# A minibinder against an exonuclease domain-containing protein

Our starting design was a 79-residue minibinder of four helices, set against an exonuclease domain-containing protein from Bilateria. Every structure and effect here is a model's prediction, plausible but never measured.

Target sequence: MASASTSSIQRQKYDYFLVLDFEATCDNKSKLDQNEIIEFPVLKISGRTFECESIFHTYVTPTLNPQLTKFCTELTGITQSQVTNQPVLADVLQSFEEWLREENLLNPNVNFIFVTCGDWDLFTMLPSQCTHFNLQRAAYFDRWINIKKSFKRVTGKFANSGMMGMLNDLHIQHQGRHHSGIDDCKNIAAILKALAERGHVFEENRKK

Starting binder: MLSPEEQERLKLDLPRLMKMFEDGDINADEARTRGRRILERYGADGFAEAVDQIDADLDDDGDDPAAYEFLDLMRQLLR

In silico complex, binder last:
Amino acid sequence: MASASTSSIQRQKYDYFLVLDFEATCDNKSKLDQNEIIEFPVLKISGRTFECESIFHTYVTPTLNPQLTKFCTELTGITQSQVTNQPVLADVLQSFEEWLREENLLNPNVNFIFVTCGDWDLFTMLPSQCTHFNLQRAAYFDRWINIKKSFKRVTGKFANSGMMGMLNDLHIQHQGRHHSGIDDCKNIAAILKALAERGHVFEENRKK
Amino acid sequence: MLSPEEQERLKLDLPRLMKMFEDGDINADEARTRGRRILERYGADGFAEAVDQIDADLDDDGDDPAAYEFLDLMRQLLR
Repeated sequence: MASASTSSIQRQKYDYFLVLDFEATCDNKSKLDQNEIIEFPVLKISGRTFECESIFHTYVTPTLNPQLTKFCTELTGITQSQVTNQPVLADVLQSFEEWLREENLLNPNVNFIFVTCGDWDLFTMLPSQCTHFNLQRAAYFDRWINIKKSFKRVTGKFANSGMMGMLNDLHIQHQGRHHSGIDDCKNIAAILKALAERGHVFEENRKK
Repeated sequence: MLSPEEQERLKLDLPRLMKMFEDGDINADEARTRGRRILERYGADGFAEAVDQIDADLDDDGDDPAAYEFLDLMRQLLR
């Protein structure tokens, strides 16, 4: 007797998961004065279906080091023309909050949480950017799920080699370009869904 | 002695290098090479303090062996 396996997705504590993966300027020779965010991708993922319902995606014009290094372009695939004449971070943060409003995510009856691969994006990078540019960092950036910790809790395995290792261990076909922020978000969202299908109930697990 | 601006830069440079190592973007030899450039730029005392801060920030419950391996590599540069 064979029975059809139903999805084991359990009721989640969040109405939505916002999968985020910044890309930033970088240099293999330690010459930059300050790393700056240059890609700002966020996927709105349903906490019921784990399907993507909306995307916020923009490139960001760096202002302290406007010229991308060759190393940065080789790593991220982001070219100088992609960051030229784009909004600066202050404008992107304003546009992102407007997108949250348009998506009804600022409604007090809606519960959402960010999902990142590691803690760097929201623990280190965004706070440093906001401090350096004297920008207000919104309180909703204070809570996230580090998917690497969720992966370890579900599988008992460390996320060796980060996102790529998790994809391999979960038998998920990698899609797009590794180190493209939007493509990495899509692969992280696939990991999120796979963990939910294994019965995981997500909880905030950001580093303190 | 590092200026406040230099301290701010170091607190970004070293965690970024660790993230690259954890993600498999660089191997141990590359981590040592880039770590030495950071050490030379900021000096031993500042470098050691930044390493200790990263260590203090690690979450023991969610610890990643690669993060501890990275810290060991960086401390070896100070010897």

The binder's helix 1 lay across the target's Gln34, Trp120, Thr124 and Ser128. Helix 2 faced the target loop around Asn28 and Ser30, and an acidic loop between helices 3 and 4 approached the target's Lys148 and Lys149. Each mutant was built on the best design so far, which we'll call the parent, and compared with it. Mutations always refer to the binder.

## Around the target's Lys148 and Trp120

We began with Asp64→Asn, in the acidic loop, where the aspartate formed a salt bridge with the target's Lys148. Predicted binding went sharply downward, and the model could no longer place the binder reliably. Asparagine keeps the shape but drops the charge, which suggests that an acid was useful near this basic patch.

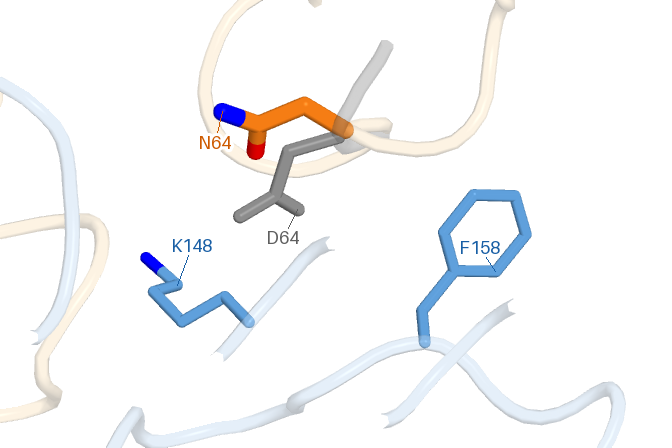
Asp64→Asn near the target's Lys148 and Phe158, with the mutant laid onto the parent's pose (old side chain gray, new one orange, target residues blue). Throughout, dashed lines are the polar contacts of just the one model drawn; the description keeps to bonds found in a majority of the models.

Lys19→Val changed a helix 1 residue that rested against the target's Trp120. This gave a much worse binder in the model, with no dependable docking. Lysine's long carbon chain can lie along an aromatic ring, whereas valine was probably too short and also suits helices less well.

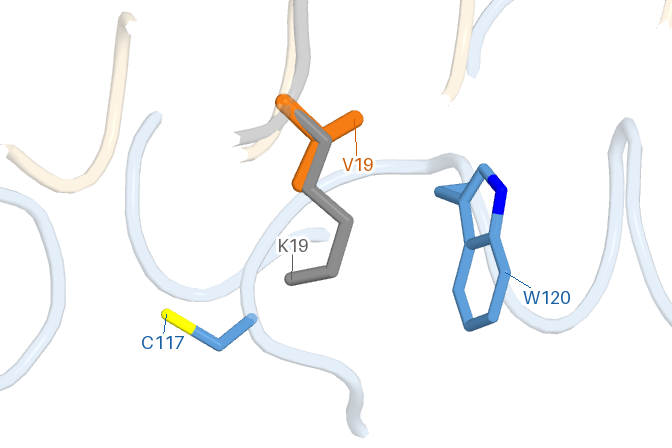
Lys19→Val laid onto the parent's pose, with the target's Cys117 and Trp120.

Further along helix 1 came Glu22→Lys, where the glutamate only grazed the target's Lys148, Ser161 and Gly162. We dropped this mutant, as it was predicted to bind far worse. Its placement became uncertain, perhaps because a positive charge now faced Lys148.

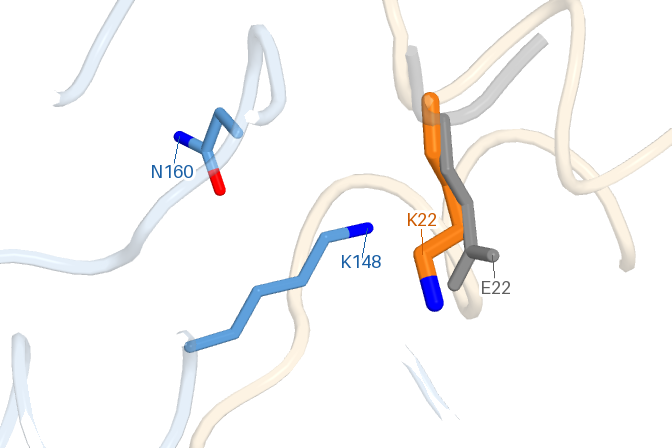
Glu22→Lys with the target's Lys148 and Asn160.

Lys19→Ile/Arg34→Ile altered both the Trp120 contact and a helix 2 arginine that leaned on the target's Phe71. For predicted binding, the pair was highly detrimental, and no clear arrangement emerged. Isoleucine branches near the backbone, as valine does, so position 19 alone might account for this. We could not judge Ile34 separately.

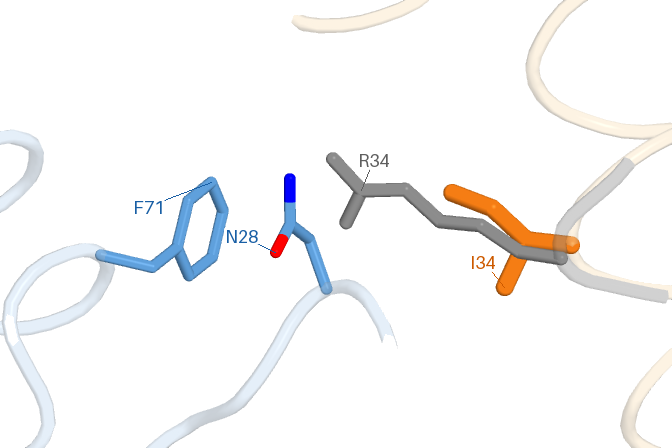
Arg34→Ile with the target's Asn28 and Phe71.

## The acidic loop and its flanking helices

Asp61→Asn neutralized a loop residue that just brushed the target's Lys152. The mutant showed essentially unchanged binding in the model, so the parent stayed. Asn61 found no lasting partner, and the binder's Leu12 lost touch with the target's Gln34. Apparently the charge at position 61 contributed little here.

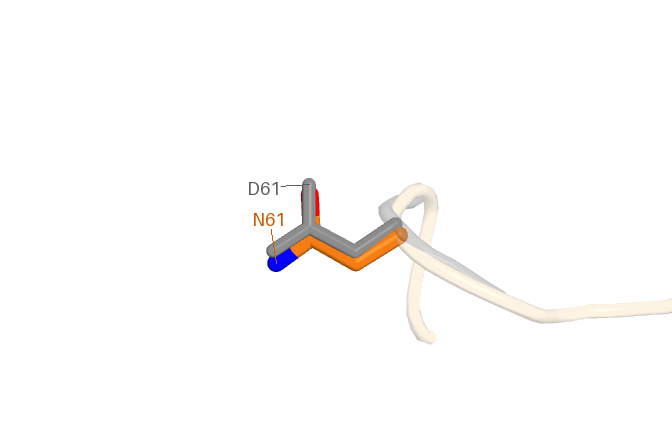
Asp61→Asn, with no target residue near enough to draw.

Tyr68→Ile lay in helix 4, where the tyrosine had no consistent contact with the target. Predicted binding moved upward, and this mutant became the parent.

Ile68 made no consistent contact either. Elsewhere, the binder's Arg9 and Asp63 gained salt bridges to the target's Asp33 and Lys152, and Asp57 gained a backbone hydrogen bond to the target's Arg206. The Asp64 bridge to Lys148 disappeared, so that particular pairing was dispensable. The benefit was presumably indirect, perhaps through the way helix 4 settled.

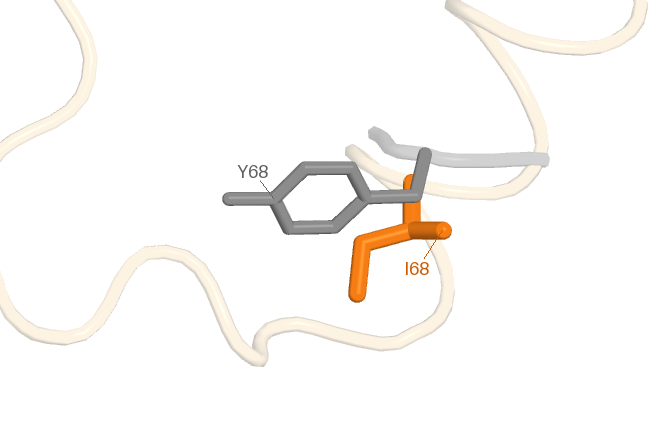
Tyr68→Ile, with no target residue within drawing range.

In this parent, Asp61 formed a salt bridge with the target's Lys149, and the next mutation was Asp61→Ile. The model judged it a worse binder. Ile61 nestled against the target's Asp119 and Phe123 and made a backbone hydrogen bond to Lys149. The Asp64 bridge returned, but the three bonds gained with Ile68 vanished. Since asparagine had been tolerated, the trouble may have been a branched, greasy side chain in a polar loop.

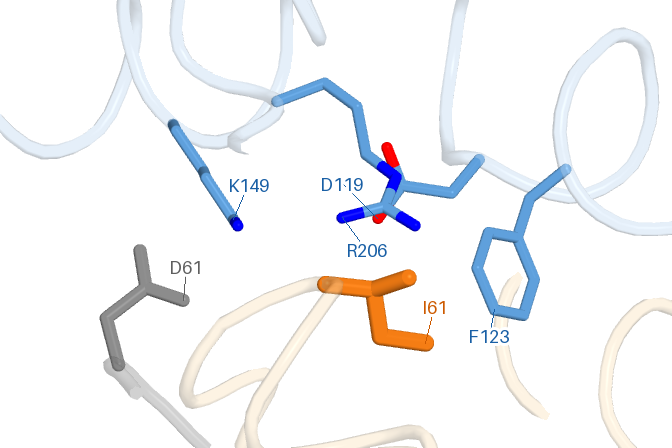
Asp61→Ile with the target's Asp119, Phe123, Lys149 and Arg206, the parent laid onto the mutant's pose.

Glu8→Arg/Asp61→Ile combined that mutation with one in helix 1, where Glu8 touched and hydrogen-bonded to the target's His132. This mutant was discarded for weaker predicted binding. Arg8 hardly reached His132, Ile61 made the same contacts as before, and Asp57 again lost its bond to Arg206. Ile61 had already been unfavorable alone, so we learned little about Arg8.

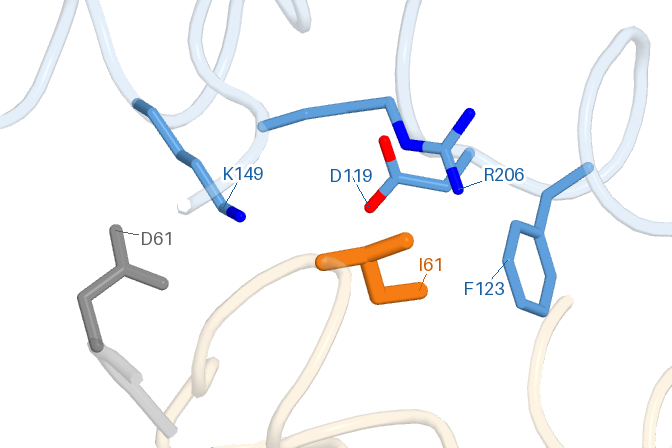
Asp61→Ile in the double mutant, with the target's Asp119, Phe123, Lys149 and Arg206 and the parent laid onto the new pose.

Asp57→Glu lengthened a helix 3 residue that lay against the target's Phe123 and made that backbone bond to Arg206. In the model, this was strongly detrimental to binding. Glu57 kept Phe123 but not Arg206. The binder's Asp63 lost the target's Lys152 and Phe158, while Asp64 regained Lys148. With the charge unchanged, the extra carbon may have displaced the neighboring loop.

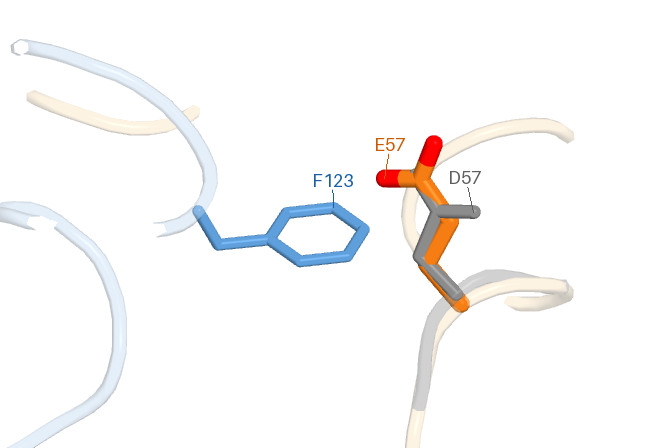
Asp57→Glu with the target's Phe123.

## Helix 1 and the loop that follows it

Asp25→Glu/Ile38→Pro changed a loop aspartate hydrogen-bonded to the target's His179 and a helix 2 isoleucine that skimmed the target's Ser30. The mutant showed greatly reduced predicted binding, with no trustworthy pose. Proline disrupts helices and is the natural suspect, but neither mutation was tried alone.

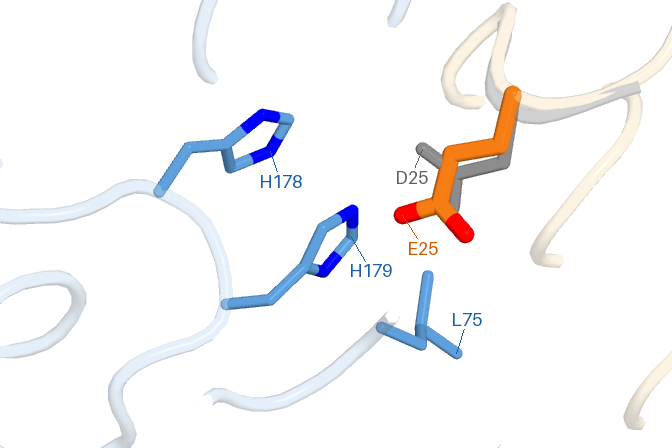
Asp25→Glu laid onto the parent's pose, with the target's Leu75, His178 and His179.

Arg16→Lys was in mid-helix 1, where the arginine lay on the target's Trp120 and hydrogen-bonded to the backbone of its Thr25. Computed binding fell steeply, and the docking became unreliable. Positive charge was evidently not enough. The site probably wanted a broad, flat group that could both cover the ring and reach the backbone.

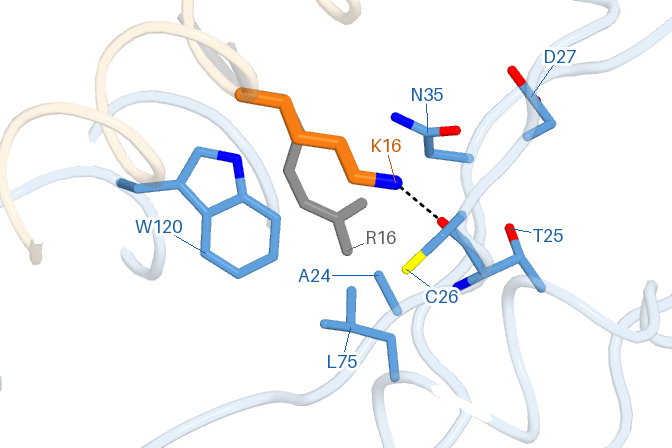
Arg16→Lys among the target's Ala24, Thr25, Cys26, Asp27, Asn35, Leu75 and Trp120.

Arg9→Lys made the same exchange earlier in the helix. Arg9 rested on the target's Asp33, forming a salt bridge with its side chain and a hydrogen bond with its backbone. The prediction was a far worse binder. Lys9 touched the target's Leu32 and Asp33 and bonded to the Leu32 backbone, but made no salt bridge. The binder's Asp61 and Asp63 lost their bridges too. Arginine's forked tip likely held Asp33 in a way lysine could not.

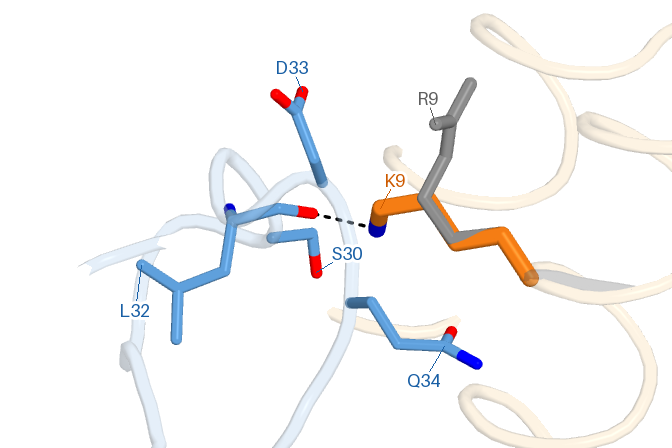
Arg9→Lys with the target's Ser30, Leu32, Asp33 and Gln34.

Arg9→Glu reversed the charge facing Asp33. We set it aside too, since it was expected to bind worse, though the loss was smaller than with lysine. Glu9 had no stable partner. The binder's Asp13 and Ile38 picked up the target's Leu32, and Arg16 bonded to the target's Asn35, while Arg41, Asp61 and Asp63 each lost a contact. Those gains may have softened the loss, but charge alone cannot explain why glutamate fared better than lysine.

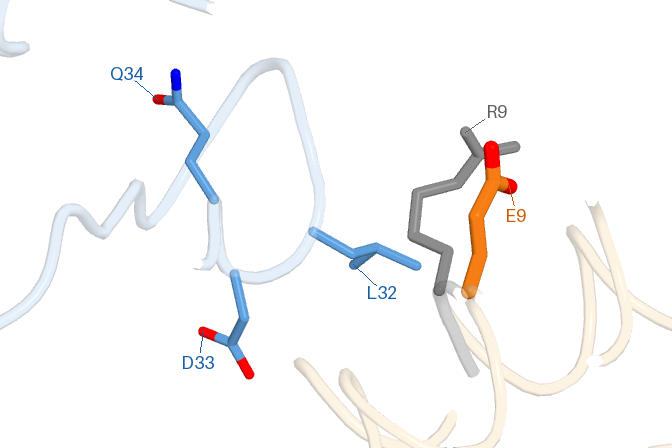
Arg9→Glu with the target's Leu32, Asp33 and Gln34.

Glu22→His returned to a glutamate that, in this parent, formed a salt bridge with the target's Lys148. For modelled binding, it was severely detrimental, leaving the binder without a well-defined position. Both histidine and lysine removed the negative charge, so this spot seemed to favor an acid.

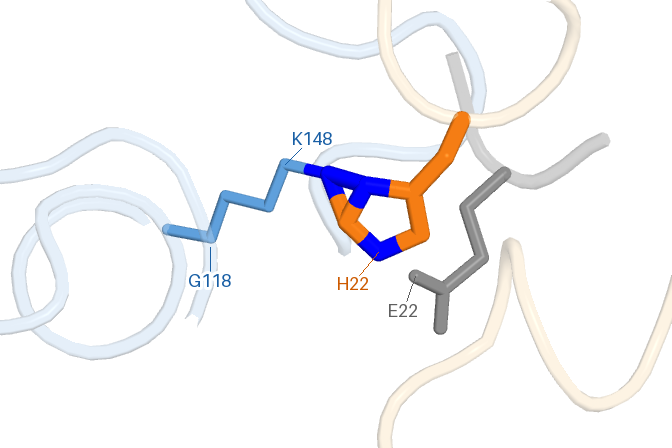
Glu22→His with the target's Gly118 and Lys148.

## Helix 2 and contacts across the binding face

Arg37→His replaced a helix 2 arginine that hydrogen-bonded to the backbone of the target's Asn28. The mutant showed improved predicted binding and became the parent, carrying Ile68 with it. His37 had no persistent contact, but the binder's Arg41 gained a bond to the backbone of the target's Leu32, while Asp63 lost Lys152 and Phe158. A shorter side chain may have let helix 2 settle against the target loop, though the contacts leave this unclear.

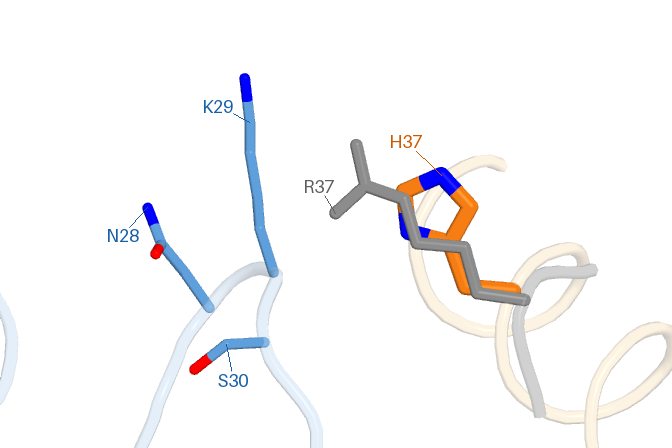
Arg37→His with the target's Asn28, Lys29 and Ser30.

Leu12→Gln/Asp64→Leu changed two distant sites. Leu12 fitted among the target's Gln34, Met125 and Ser128, and Asp64 now lay against its Phe158. Predicted binding dropped a long way, and the model found no convincing placement. Making a snug hydrophobic contact polar could have done it, as could removing the acid at position 64 again. The pair did not separate these explanations.

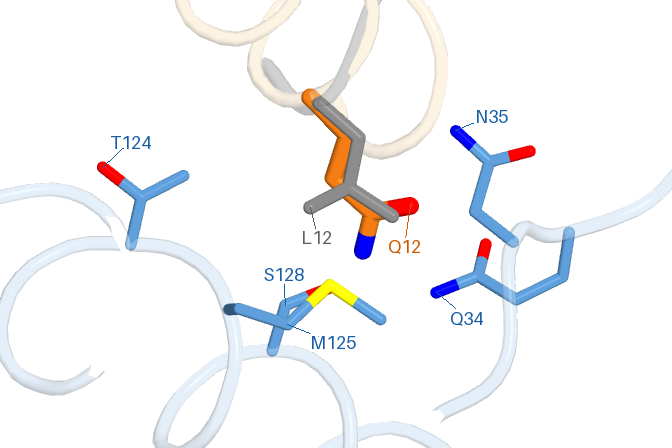
Leu12→Gln laid onto the parent's pose, with the target's Gln34, Asn35, Thr124, Met125 and Ser128.

Asp61→Ile then came up in this parent, where Asp61 made only glancing contact with the target's Lys152. The result was a weaker predicted binder. Ile61 engaged nothing steadily, the binder's Asp23 lost a salt bridge to the target's Lys148, and Asp64 left Phe158. Position 61 had no bridge to lose this time, which again pointed toward an effect on the loop's shape.

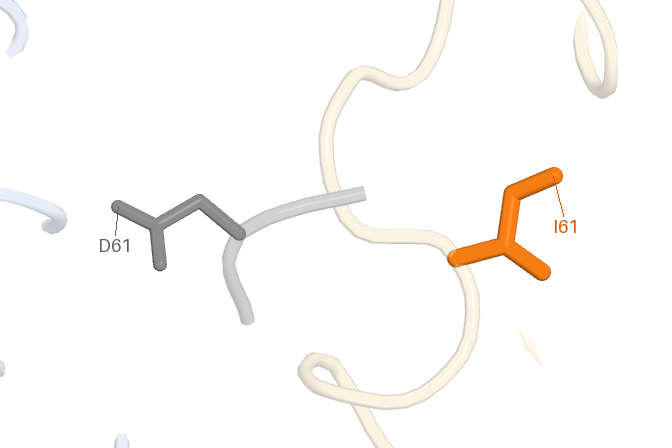
Asp61→Ile with the parent laid onto the mutant's pose and no target residue near enough to draw.

Arg16→Tyr/Arg34→Trp put aromatic rings in helices 1 and 2. Arg16 still engaged the target's Thr25 backbone and Trp120, while Arg34 now rested on its Asn28. We kept this mutant, as it was predicted to bind better.

Tyr16 hydrogen-bonded to the backbone of the target's Ala24 and Thr25 and fitted against Ala24, Cys26, Asn35 and Trp120. Trp34 covered the target's Asp27, Asn28 and Phe71. The binder's Met20 gained the target's Cys26 and Leu75, and Arg9 gained Gln34 but lost its backbone bond to Asp33. Glu22 lost its salt bridge. The rings probably filled this surface more fully, although neither could be credited alone.

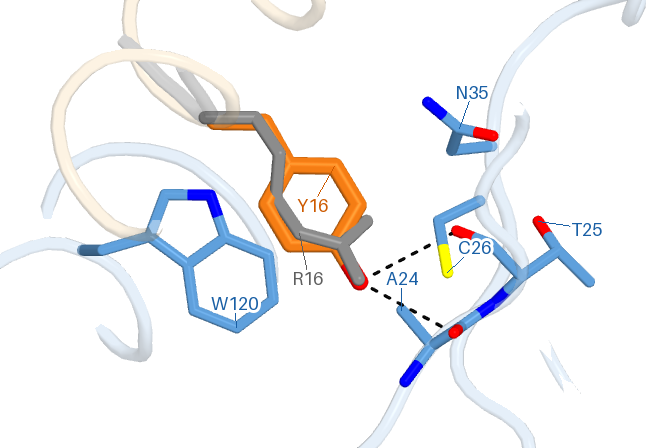
Arg16→Tyr with the target's Ala24, Thr25, Cys26, Asn35 and Trp120.

## The interface as a whole

That mutant was the best overall, carrying Arg16→Tyr/Arg34→Trp/Arg37→His/Tyr68→Ile. It was predicted to bind far better than the starting design, and the model was confident in its interface.

Final binder: MLSPEEQERLKLDLPYLMKMFEDGDINADEARTWGRHILERYGADGFAEAVDQIDADLDDDGDDPAAIEFLDLMRQLLR

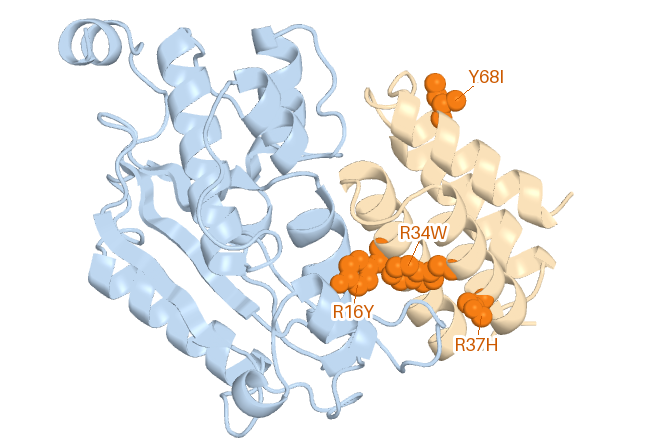
The final complex, with the target pale blue, the binder pale orange and the side chains that differ from the start as orange spheres.

So what did this target want? The predictions favored helix 1 as the main contact surface. That meant arginine at position 9 for the target's Asp33, a flat hydrogen-bonding side chain at 16 near Thr25 and Trp120, and a long one at 19 along Trp120. Leu12 and Met20 supplied hydrophobic contact. Tyr16 was favored together with Trp34, which reached the target's Phe71. Elsewhere in helix 2, His37 ended up against the target's Lys29, and Arg41 held the backbone of Ser30 and Leu32.

Near the target's basic patch, the predictions favored acids at binder positions 22 and 64, even though Asp23 held Lys148 in the final design. They also favored the shorter acid at 57, a small polar residue at 61 and, away from the target, isoleucine over tyrosine at 68. They argued against short, branched residues at 19, isoleucine at 61, and assuming that like charges are interchangeable: lysine for arginine at 9 or 16, and glutamate for aspartate at 57, each carried a large predicted cost.